Side-chain replacements in a minibinder against an Inhella cupin

The binder covered a patch of strands and adjoining loops on a quercetin dioxygenase-like cupin family protein from Inhella, a surface mixing hydrophobic side chains, charged groups and an accessible strand edge. All structures, and all verdicts on binding, came from computation rather than measurement.

Target: MITNANQSSWALQTRQVVNHRVHQAQTLAVQSGRLWLTGAGRLDAPAQDFVLERGQTLRLEPGQSVLIEALQPSDFLLAESL

Starting binder, 64 residues: HFPMTPEMEAFIEKLARKHPEKFRELFEESANLIIFPPGASPKEKEDTIYYHIYERYRDEFENQ

Predicted starting complex, target first:
């Protein structure tokens, strides 16, 4: 499902990785497959990772950098959050 | 940006020293798998590659 906000559609093969900088609040929505997301670690905050599957979403905040890795062939959307 | 932590640095240094051919393979593999943002500097790309290797393989080379 593509929202009416500015958004991008991604298709990744197994093991492909996107290094994504977040410039404005976004929602990542998994349309199919399985993604492993890891965020930037800081000295005062440990690195976090998430595994997202079809139907799951994750809010991304401005200033984050994340790696989005496909654990299997996957489709996902990045959409501006209103 | 994925800044190098002391733990990551130790892991990457040990991997590169003890398994240089494997390290080269992993570095090239990660470099080919990652889609970088436009304008990423060579240092930013290298740090991202090290981070990817560390997160993906740290459990395989634990105690090295």
């Amino acid at each position: 499902m593509i929202t009416n906000a500015n958004q991008s559609s991604w298709a990744l093969q197994t093991r492909q990785v996107v290094n994504h900088r977040v410039h404005q609040a976004q929602t990542l929505a998994v349309q199919s497959g399985r993604l492993w997301l890891t965020g930037a670690g800081r000295l005062d905050a440990p690195a976090q990772d998430f595994v997202l599957e079809r139907g799951q979403t994750l809010r991304l905040e401005p200033g984050q950098s994340v790696l989005i890795e496909a654990l299997q062939p996957s489709d996902f959307l990045l959409a501006e959050s209103l | 940006h994925f800044p190098m932590t002391p733990e990551m640095e130790a892991f990457i240094e040990k991997l590169a020293r003890k398994h240089p051919e494997k390290f080269r393979e992993l570095f090239e593999e990660s470099a080919n798998l990652i889609i970088f943002p436009p304008g990423a500097s060579p240092k930013e790309k290298e740090d991202t590659i090290y981070y990817h290797i560390y997160e993906r393989y740290r459990d395989e080379f634990e105690n090295q």

At the start, the binder's loop around Leu33 to Ile35 formed backbone hydrogen bonds with target Val17 and Asn19. Its Phe2 lay against target Gly39, Ala40 and Ser65 to Leu67, while its third helix crossed target Thr38, Leu67 and Glu69. Each candidate carried replacements in the binder and was compared with the incumbent, the best design so far.

1. Glu29 to Asp, His52 to Phe and Tyr57 to Met decreased predicted affinity. The shorter Asp29 lost the salt bridge to target Arg15. Phe52 still touched target Val17 and Leu67 but could not hydrogen-bond to Glu69, and Met57 only grazed Arg15. The two missing polar links were plausible causes.

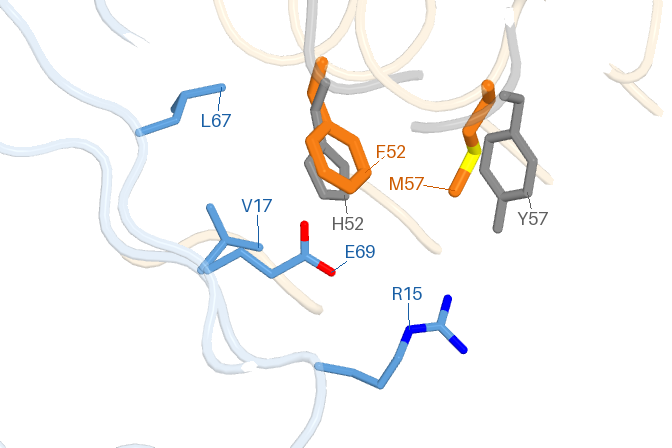
His52 to Phe and Tyr57 to Met near target Arg15, Val17, Leu67 and Glu69, with old side chains gray, new ones orange and target residues blue. The close-ups each come from a single predicted structure, whose polar contacts are dashed; the text counts only contacts that most of the models share.

2. Leu33 to Lys with His52 to Lys gave a large predicted loss. The candidate could not be placed reliably, so its contacts were unknown. Leu33 had rested against target Arg15, where lysine might be repelled, and His52 against hydrophobic Val17 and Leu67, where a charge might be costly to bury.

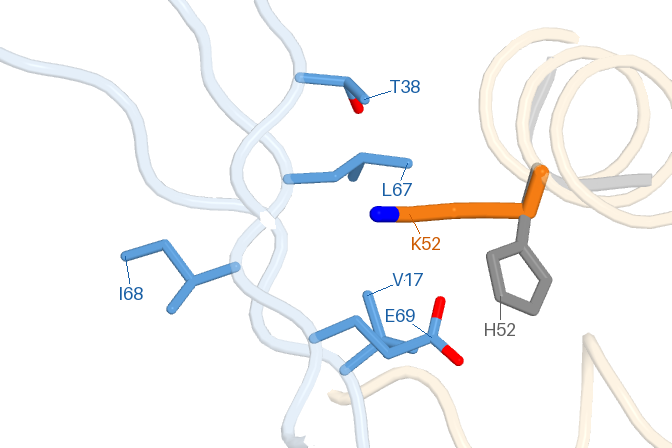
His52 to Lys, laid onto the incumbent's pose, near target Val17, Leu67 and Glu69.

3. With Ala40 to Trp, Glu44 to Asn and Glu55 to Arg, the candidate was expected to be a weaker binder. Trp40 reached target Asn19, and Arg55 gained target Trp36, Thr38 and Leu67 plus a salt bridge to Glu69. However, neutral Asn44 lost the bridge to target Arg21, as binder Pro37 lost its contact there, perhaps outweighing those additions.

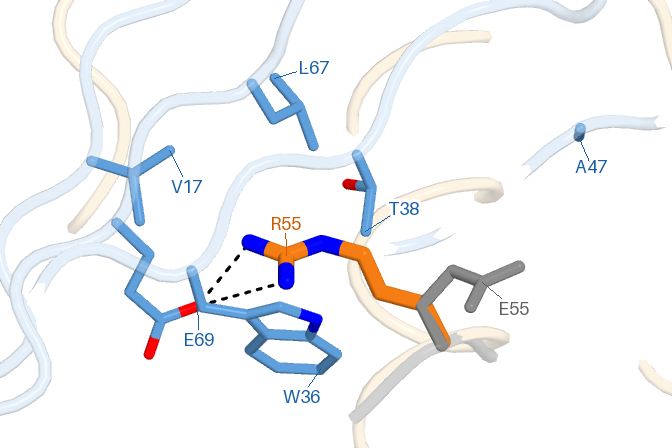
Glu55 to Arg near target Trp36, Thr38, Leu67 and Glu69.

4. Phe2 to Met, Leu33 to Ala and Glu44 to Arg sharply decreased predicted affinity, leaving the binding mode uncertain. The replacements removed an aromatic ring, trimmed the side chain beside target Arg15 and put a positive charge where an acid had paired with target Arg21. Their effects could not be separated.

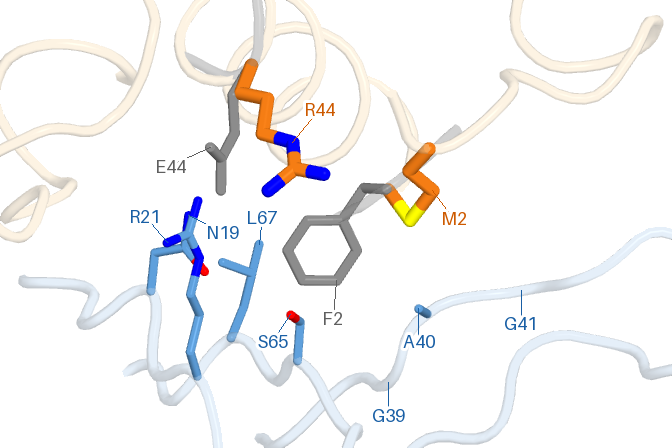
Phe2 to Met and Glu44 to Arg, laid onto the incumbent's pose, near target Arg21, Ala40 and Leu67.

5. Glu29 to Trp and Tyr57 to Gln produced a large predicted loss, with no dependable model of the complex. Tyr57 had made no steady contact, so suspicion fell on position 29, where a bulky neutral ring replaced the acidic partner of target Arg15.

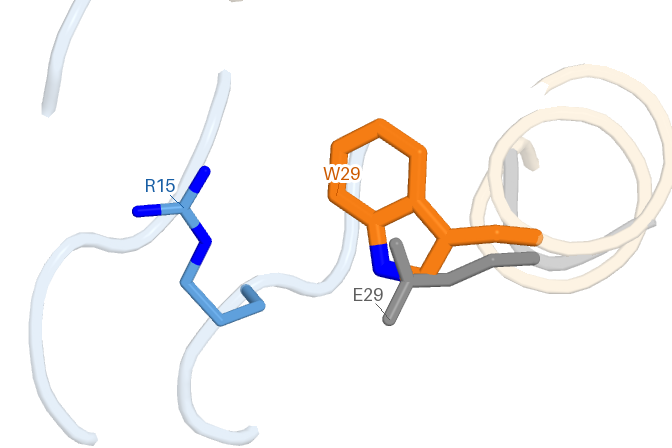
Glu29 to Trp beside target Arg15.

6. Pro37 to Glu, Glu46 to Arg and His52 to Trp lowered predicted affinity. Glu37 traded target Asn19 for hydrogen bonds to His20 and the Arg21 backbone, while position 46 stayed clear. Trp52 spread onto target Trp36 and Thr38 but lost the hydrogen bond to Glu69, suggesting that broader coverage might not compensate for it.

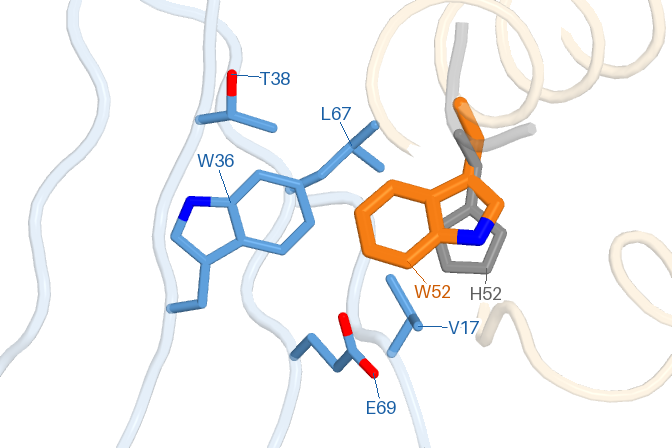
His52 to Trp among target Val17, Trp36, Thr38, Leu67 and Glu69.

7. Phe23 to Ala with Tyr51 to His was expected to weaken binding. Tyr51 had covered target Thr38 and Leu67 and hydrogen-bonded to the Gly39 backbone, whereas the smaller, more polar histidine only brushed Gly39 and Leu67. Position 23 made no steady contact, though removing its ring could have disturbed the binder's fold.

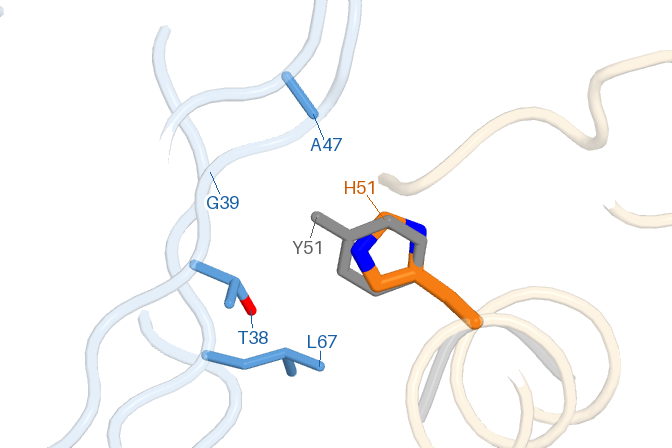
Tyr51 to His near target Thr38, Gly39 and Leu67.

8. Pro38 to Glu and Tyr57 to Glu left predicted affinity about the same. Position 38 skimmed target Arg21 before and after, and position 57 remained off the interface, so neither acid found a partner. Binder Arg56 picked up target Trp36 without evident benefit.

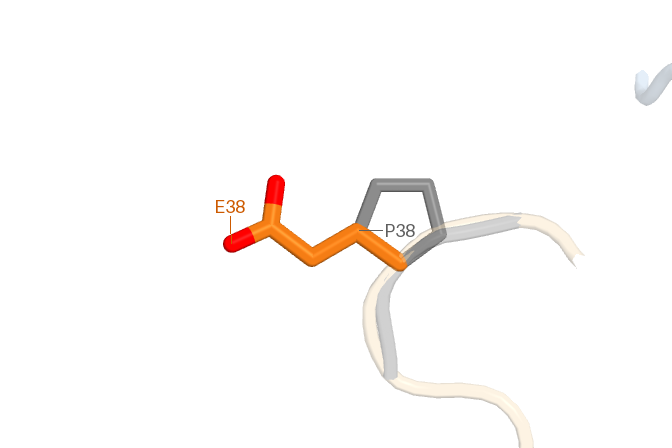
Pro38 to Glu, with no target residue close enough to be drawn.

9. Phe2 to Tyr and Glu29 to Arg brought a predicted loss. Tyr2 kept the ring's contacts and added hydrogen bonds to target Asn19 and the backbone of Val66 and Leu67. Arg29, now matching target Arg15 in charge, lost its salt bridge, which seemed the likelier cause.

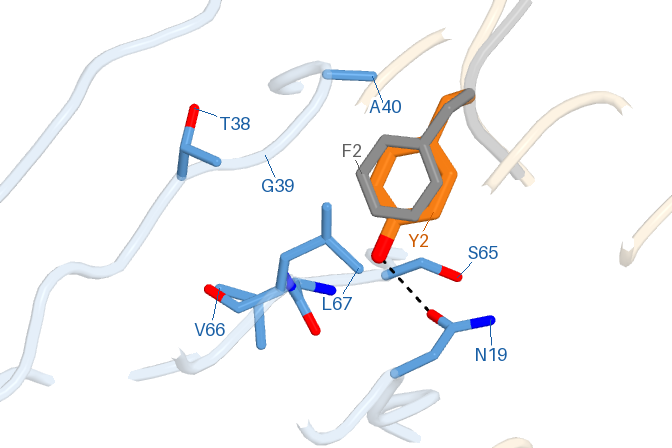
Phe2 to Tyr near target Asn19, Ala40, Val66 and Leu67.

10. After Ile35 to Tyr and Arg56 to His, predicted affinity was essentially unchanged. Tyr35 retained the backbone pairing and reached target Trp10 as well as Val18. His56 left the like-charged target Arg15, touched Trp36 and held Glu69 by a hydrogen bond instead of a salt bridge, while binder His52 lost target Val17. These changes may have offset one another.

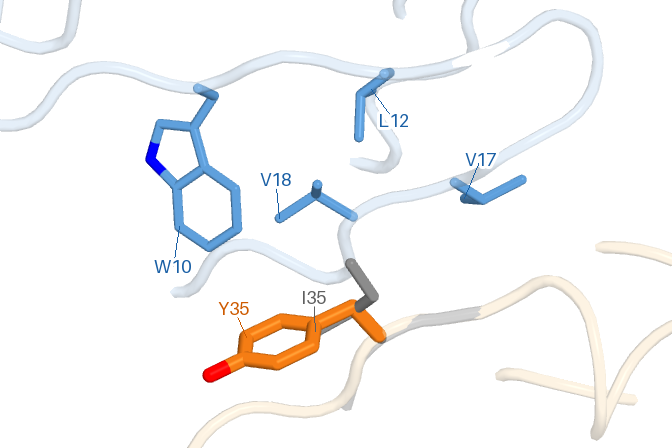
Ile35 to Tyr near target Trp10, Leu12, Val17 and Val18.

11. Phe2 to Leu, Glu29 to Trp and Ile34 to Tyr were expected to give a much weaker binder, and its position on the target was unresolved. Besides removing the ring at position 2 and the acid facing target Arg15, they enlarged the residue against target Val17, possibly crowding the backbone pairing.

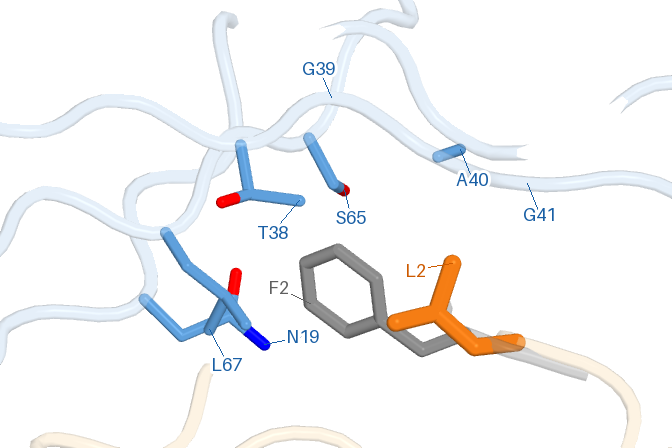
Phe2 to Leu near target Gly39, Ala40, Ser65 and Leu67.

12. Phe2 to Val with Glu44 to Met decreased predicted affinity greatly. No trustworthy arrangement emerged. Valine was probably too short to span the surface from target Ala40 to Leu67, and methionine had no charge to offer target Arg21.

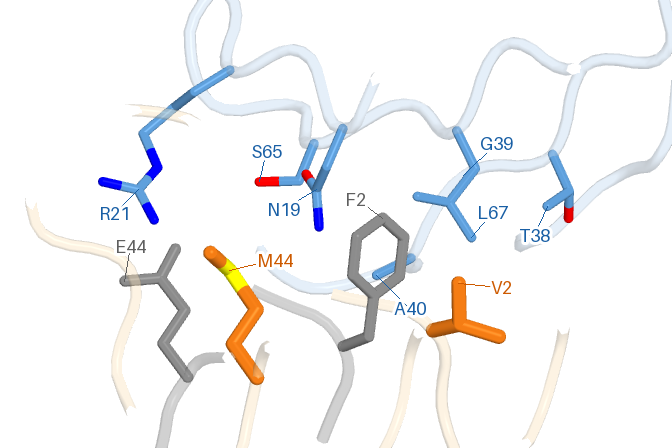
Phe2 to Val and Glu44 to Met near target Arg21, Ala40 and Leu67.

13. Ile34 to Trp and Thr48 to Trp led to a large predicted loss and an uncertain placement. Ile34 had fitted against target Val17, and Thr48 had hydrogen-bonded to target Asn19. Two bulky rings so near the paired backbones may have held the chains apart.

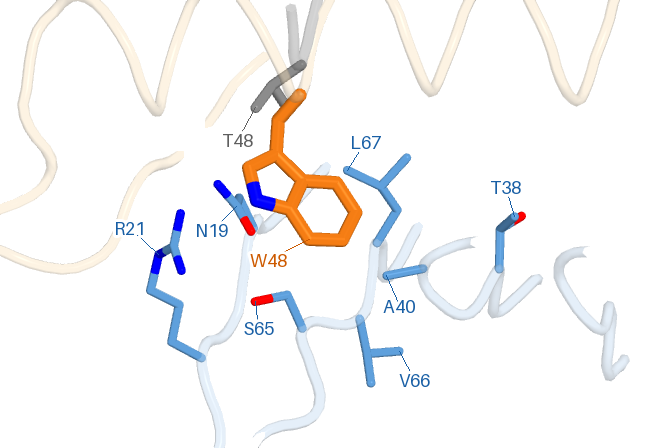
Thr48 to Trp near target Asn19, Thr38 and Leu67.

14. With Tyr51 to Leu and Arg56 to Tyr, predicted affinity fell steeply and the complex could not be modelled with confidence. Leucine removed the flat ring over target Thr38 and Leu67, and tyrosine removed the charge paired with target Glu69. Either could have contributed.

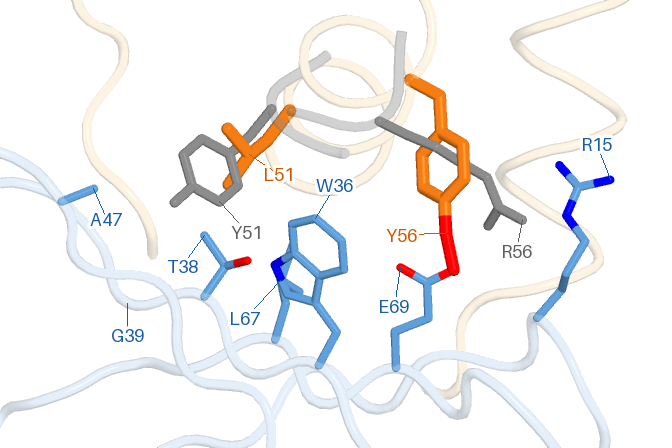
Tyr51 to Leu and Arg56 to Tyr near target Arg15, Thr38, Leu67 and Glu69.

15. His52 to Gln and Glu55 to Lys increased predicted affinity, and this candidate became the incumbent. Gln52 made fewer hydrophobic contacts but kept the hydrogen bond to target Glu69. Where Glu55 had hardly engaged, Lys55 lay along target Trp36, Thr38 and Leu67, hydrogen-bonded to Thr38 and formed a salt bridge with Glu69. A long chain with a positive tip appeared to suit this site. Arg55 had made the same contacts in candidate 3, where the accompanying replacements may have masked a benefit.

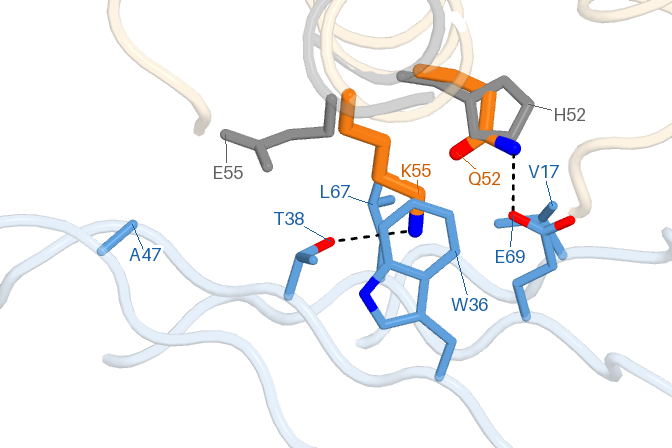
His52 to Gln and Glu55 to Lys near target Trp36, Thr38, Leu67 and Glu69.

16. Glu29 to Asp, Leu33 to Ser and Pro37 to Gly roughly preserved predicted affinity. This time Asp29 held target Arg15. Ser33 lost contact with target Arg15 and Gln16 but kept the backbone bond to Val17, and Gly37 only grazed target Asn19. Binder Thr48 lost its hydrogen bond to Asn19, while a new salt bridge from binder Arg58 to target Asp49 may have compensated.

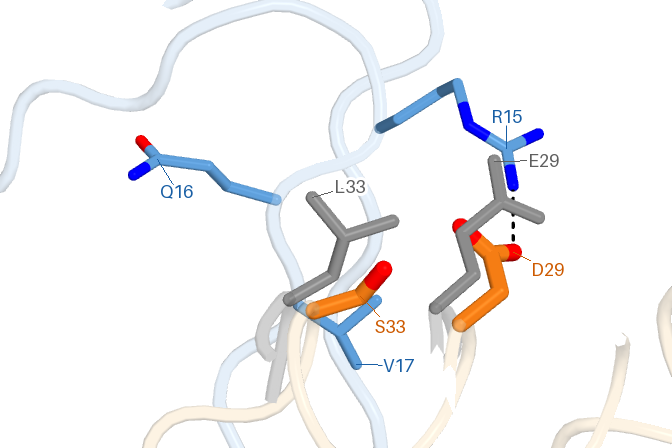
Glu29 to Asp and Leu33 to Ser near target Arg15, Gln16 and Val17.

17. Glu9 to Lys, Asp47 to Ala and Tyr51 to Phe gave a predicted gain and were carried forward in the new incumbent. Phe51 kept target Thr38 and Leu67 and added target Ala47. The tyrosine's hydrogen bond to target Gly39 was already absent, so its hydroxyl may have been dispensable. Binder positions 9 and 47 made no steady contacts, but could have acted through overall charge or helix stability.

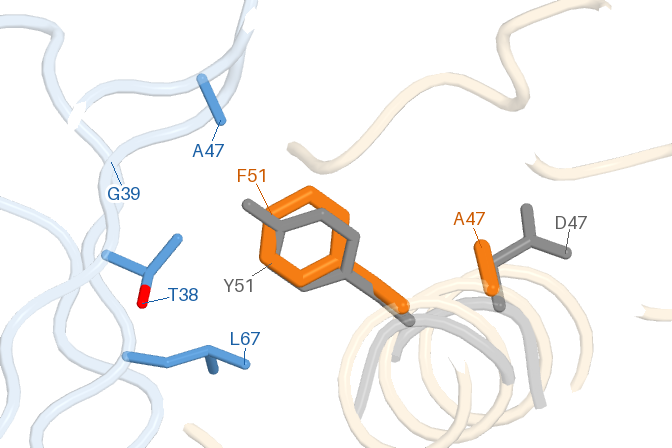
Tyr51 to Phe and Asp47 to Ala near target Thr38, Gly39, Ala47 and Leu67.

18. Phe2 to Ile with Pro37 to Gln was expected to make a weaker binder. Ile2 retained only target Leu67, losing Ala40, Ser65 and Val66. Gln37 hydrogen-bonded to the target's Asn19 backbone and touched His20 and Arg21, while binder Lys55 lost its hydrogen bond to target Thr38. The shrunken contact at position 2 was a likely contributor.

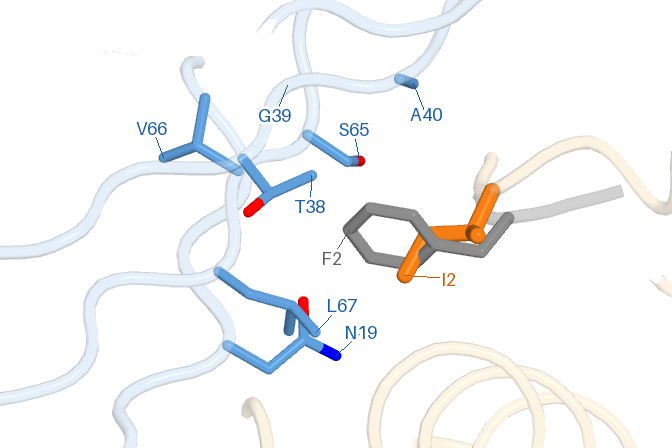
Phe2 to Ile near target Ala40, Ser65, Val66 and Leu67.

19. Gln52 to His and Lys55 to Glu, restoring both starting residues, decreased predicted affinity. His52 regained target Val17 and still bonded to Glu69. Glu55 kept only its contact with target Trp36, lost the salt bridge and sat near the like-charged Asp49. This supported the Gln52 and Lys55 pair, with the contacts pointing mainly to lysine, although neither was tested alone.

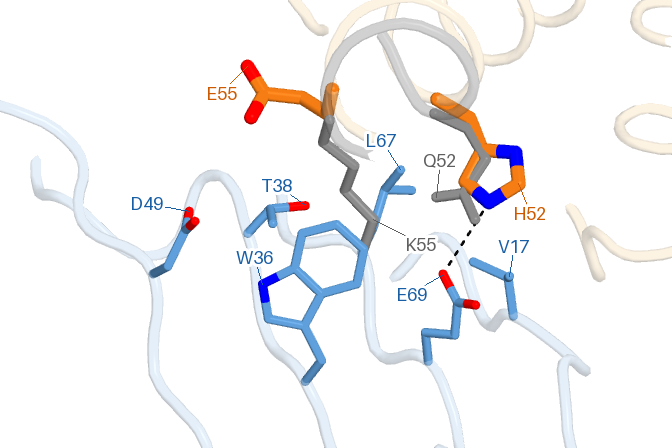
Gln52 to His and Lys55 to Glu near target Trp36, Asp49, Leu67 and Glu69.

Candidate 17 was the best overall, with a confidently modelled interface and a large predicted gain over the start. It combined Glu9 to Lys, Asp47 to Ala, Tyr51 to Phe, His52 to Gln and Glu55 to Lys.

Final binder: HFPMTPEMKAFIEKLARKHPEKFRELFEESANLIIFPPGASPKEKEATIYFQIYKRYRDEFENQ

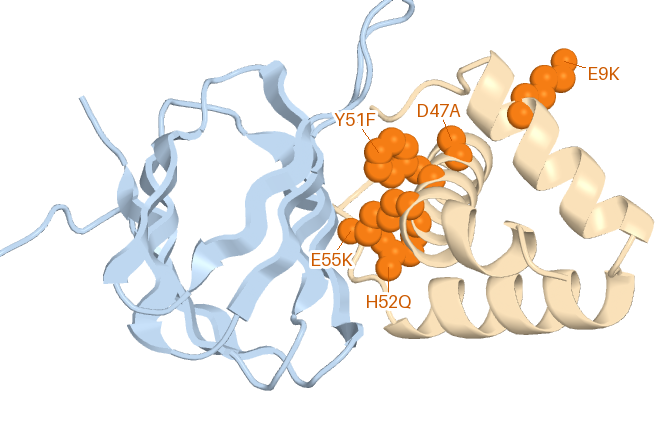
The final complex, with the target pale blue, the binder pale orange and side chains that differ from the start as orange spheres.

The predictions favored a binder whose residues 33 to 35 paired by backbone with target Val17 and Asn19, flanked by acids at 29 and 44 for target Arg15 and Arg21. They favored phenylalanine at 2 and 51, on the surface around target Leu67. Target Glu69 was best served by a neutral hydrogen-bond donor at binder position 52 and lysine at 55, alongside Arg56, while binder Arg58 paired with target Asp49. Since replacements always came in groups, the features to avoid were inferences: non-aromatic residues at 2, histidine or leucine at 51, bulky rings at 34 and 48, aromatics unable to bond with target Glu69 at 52, an acid at 55, and loss of the negative charge at 29 or 44.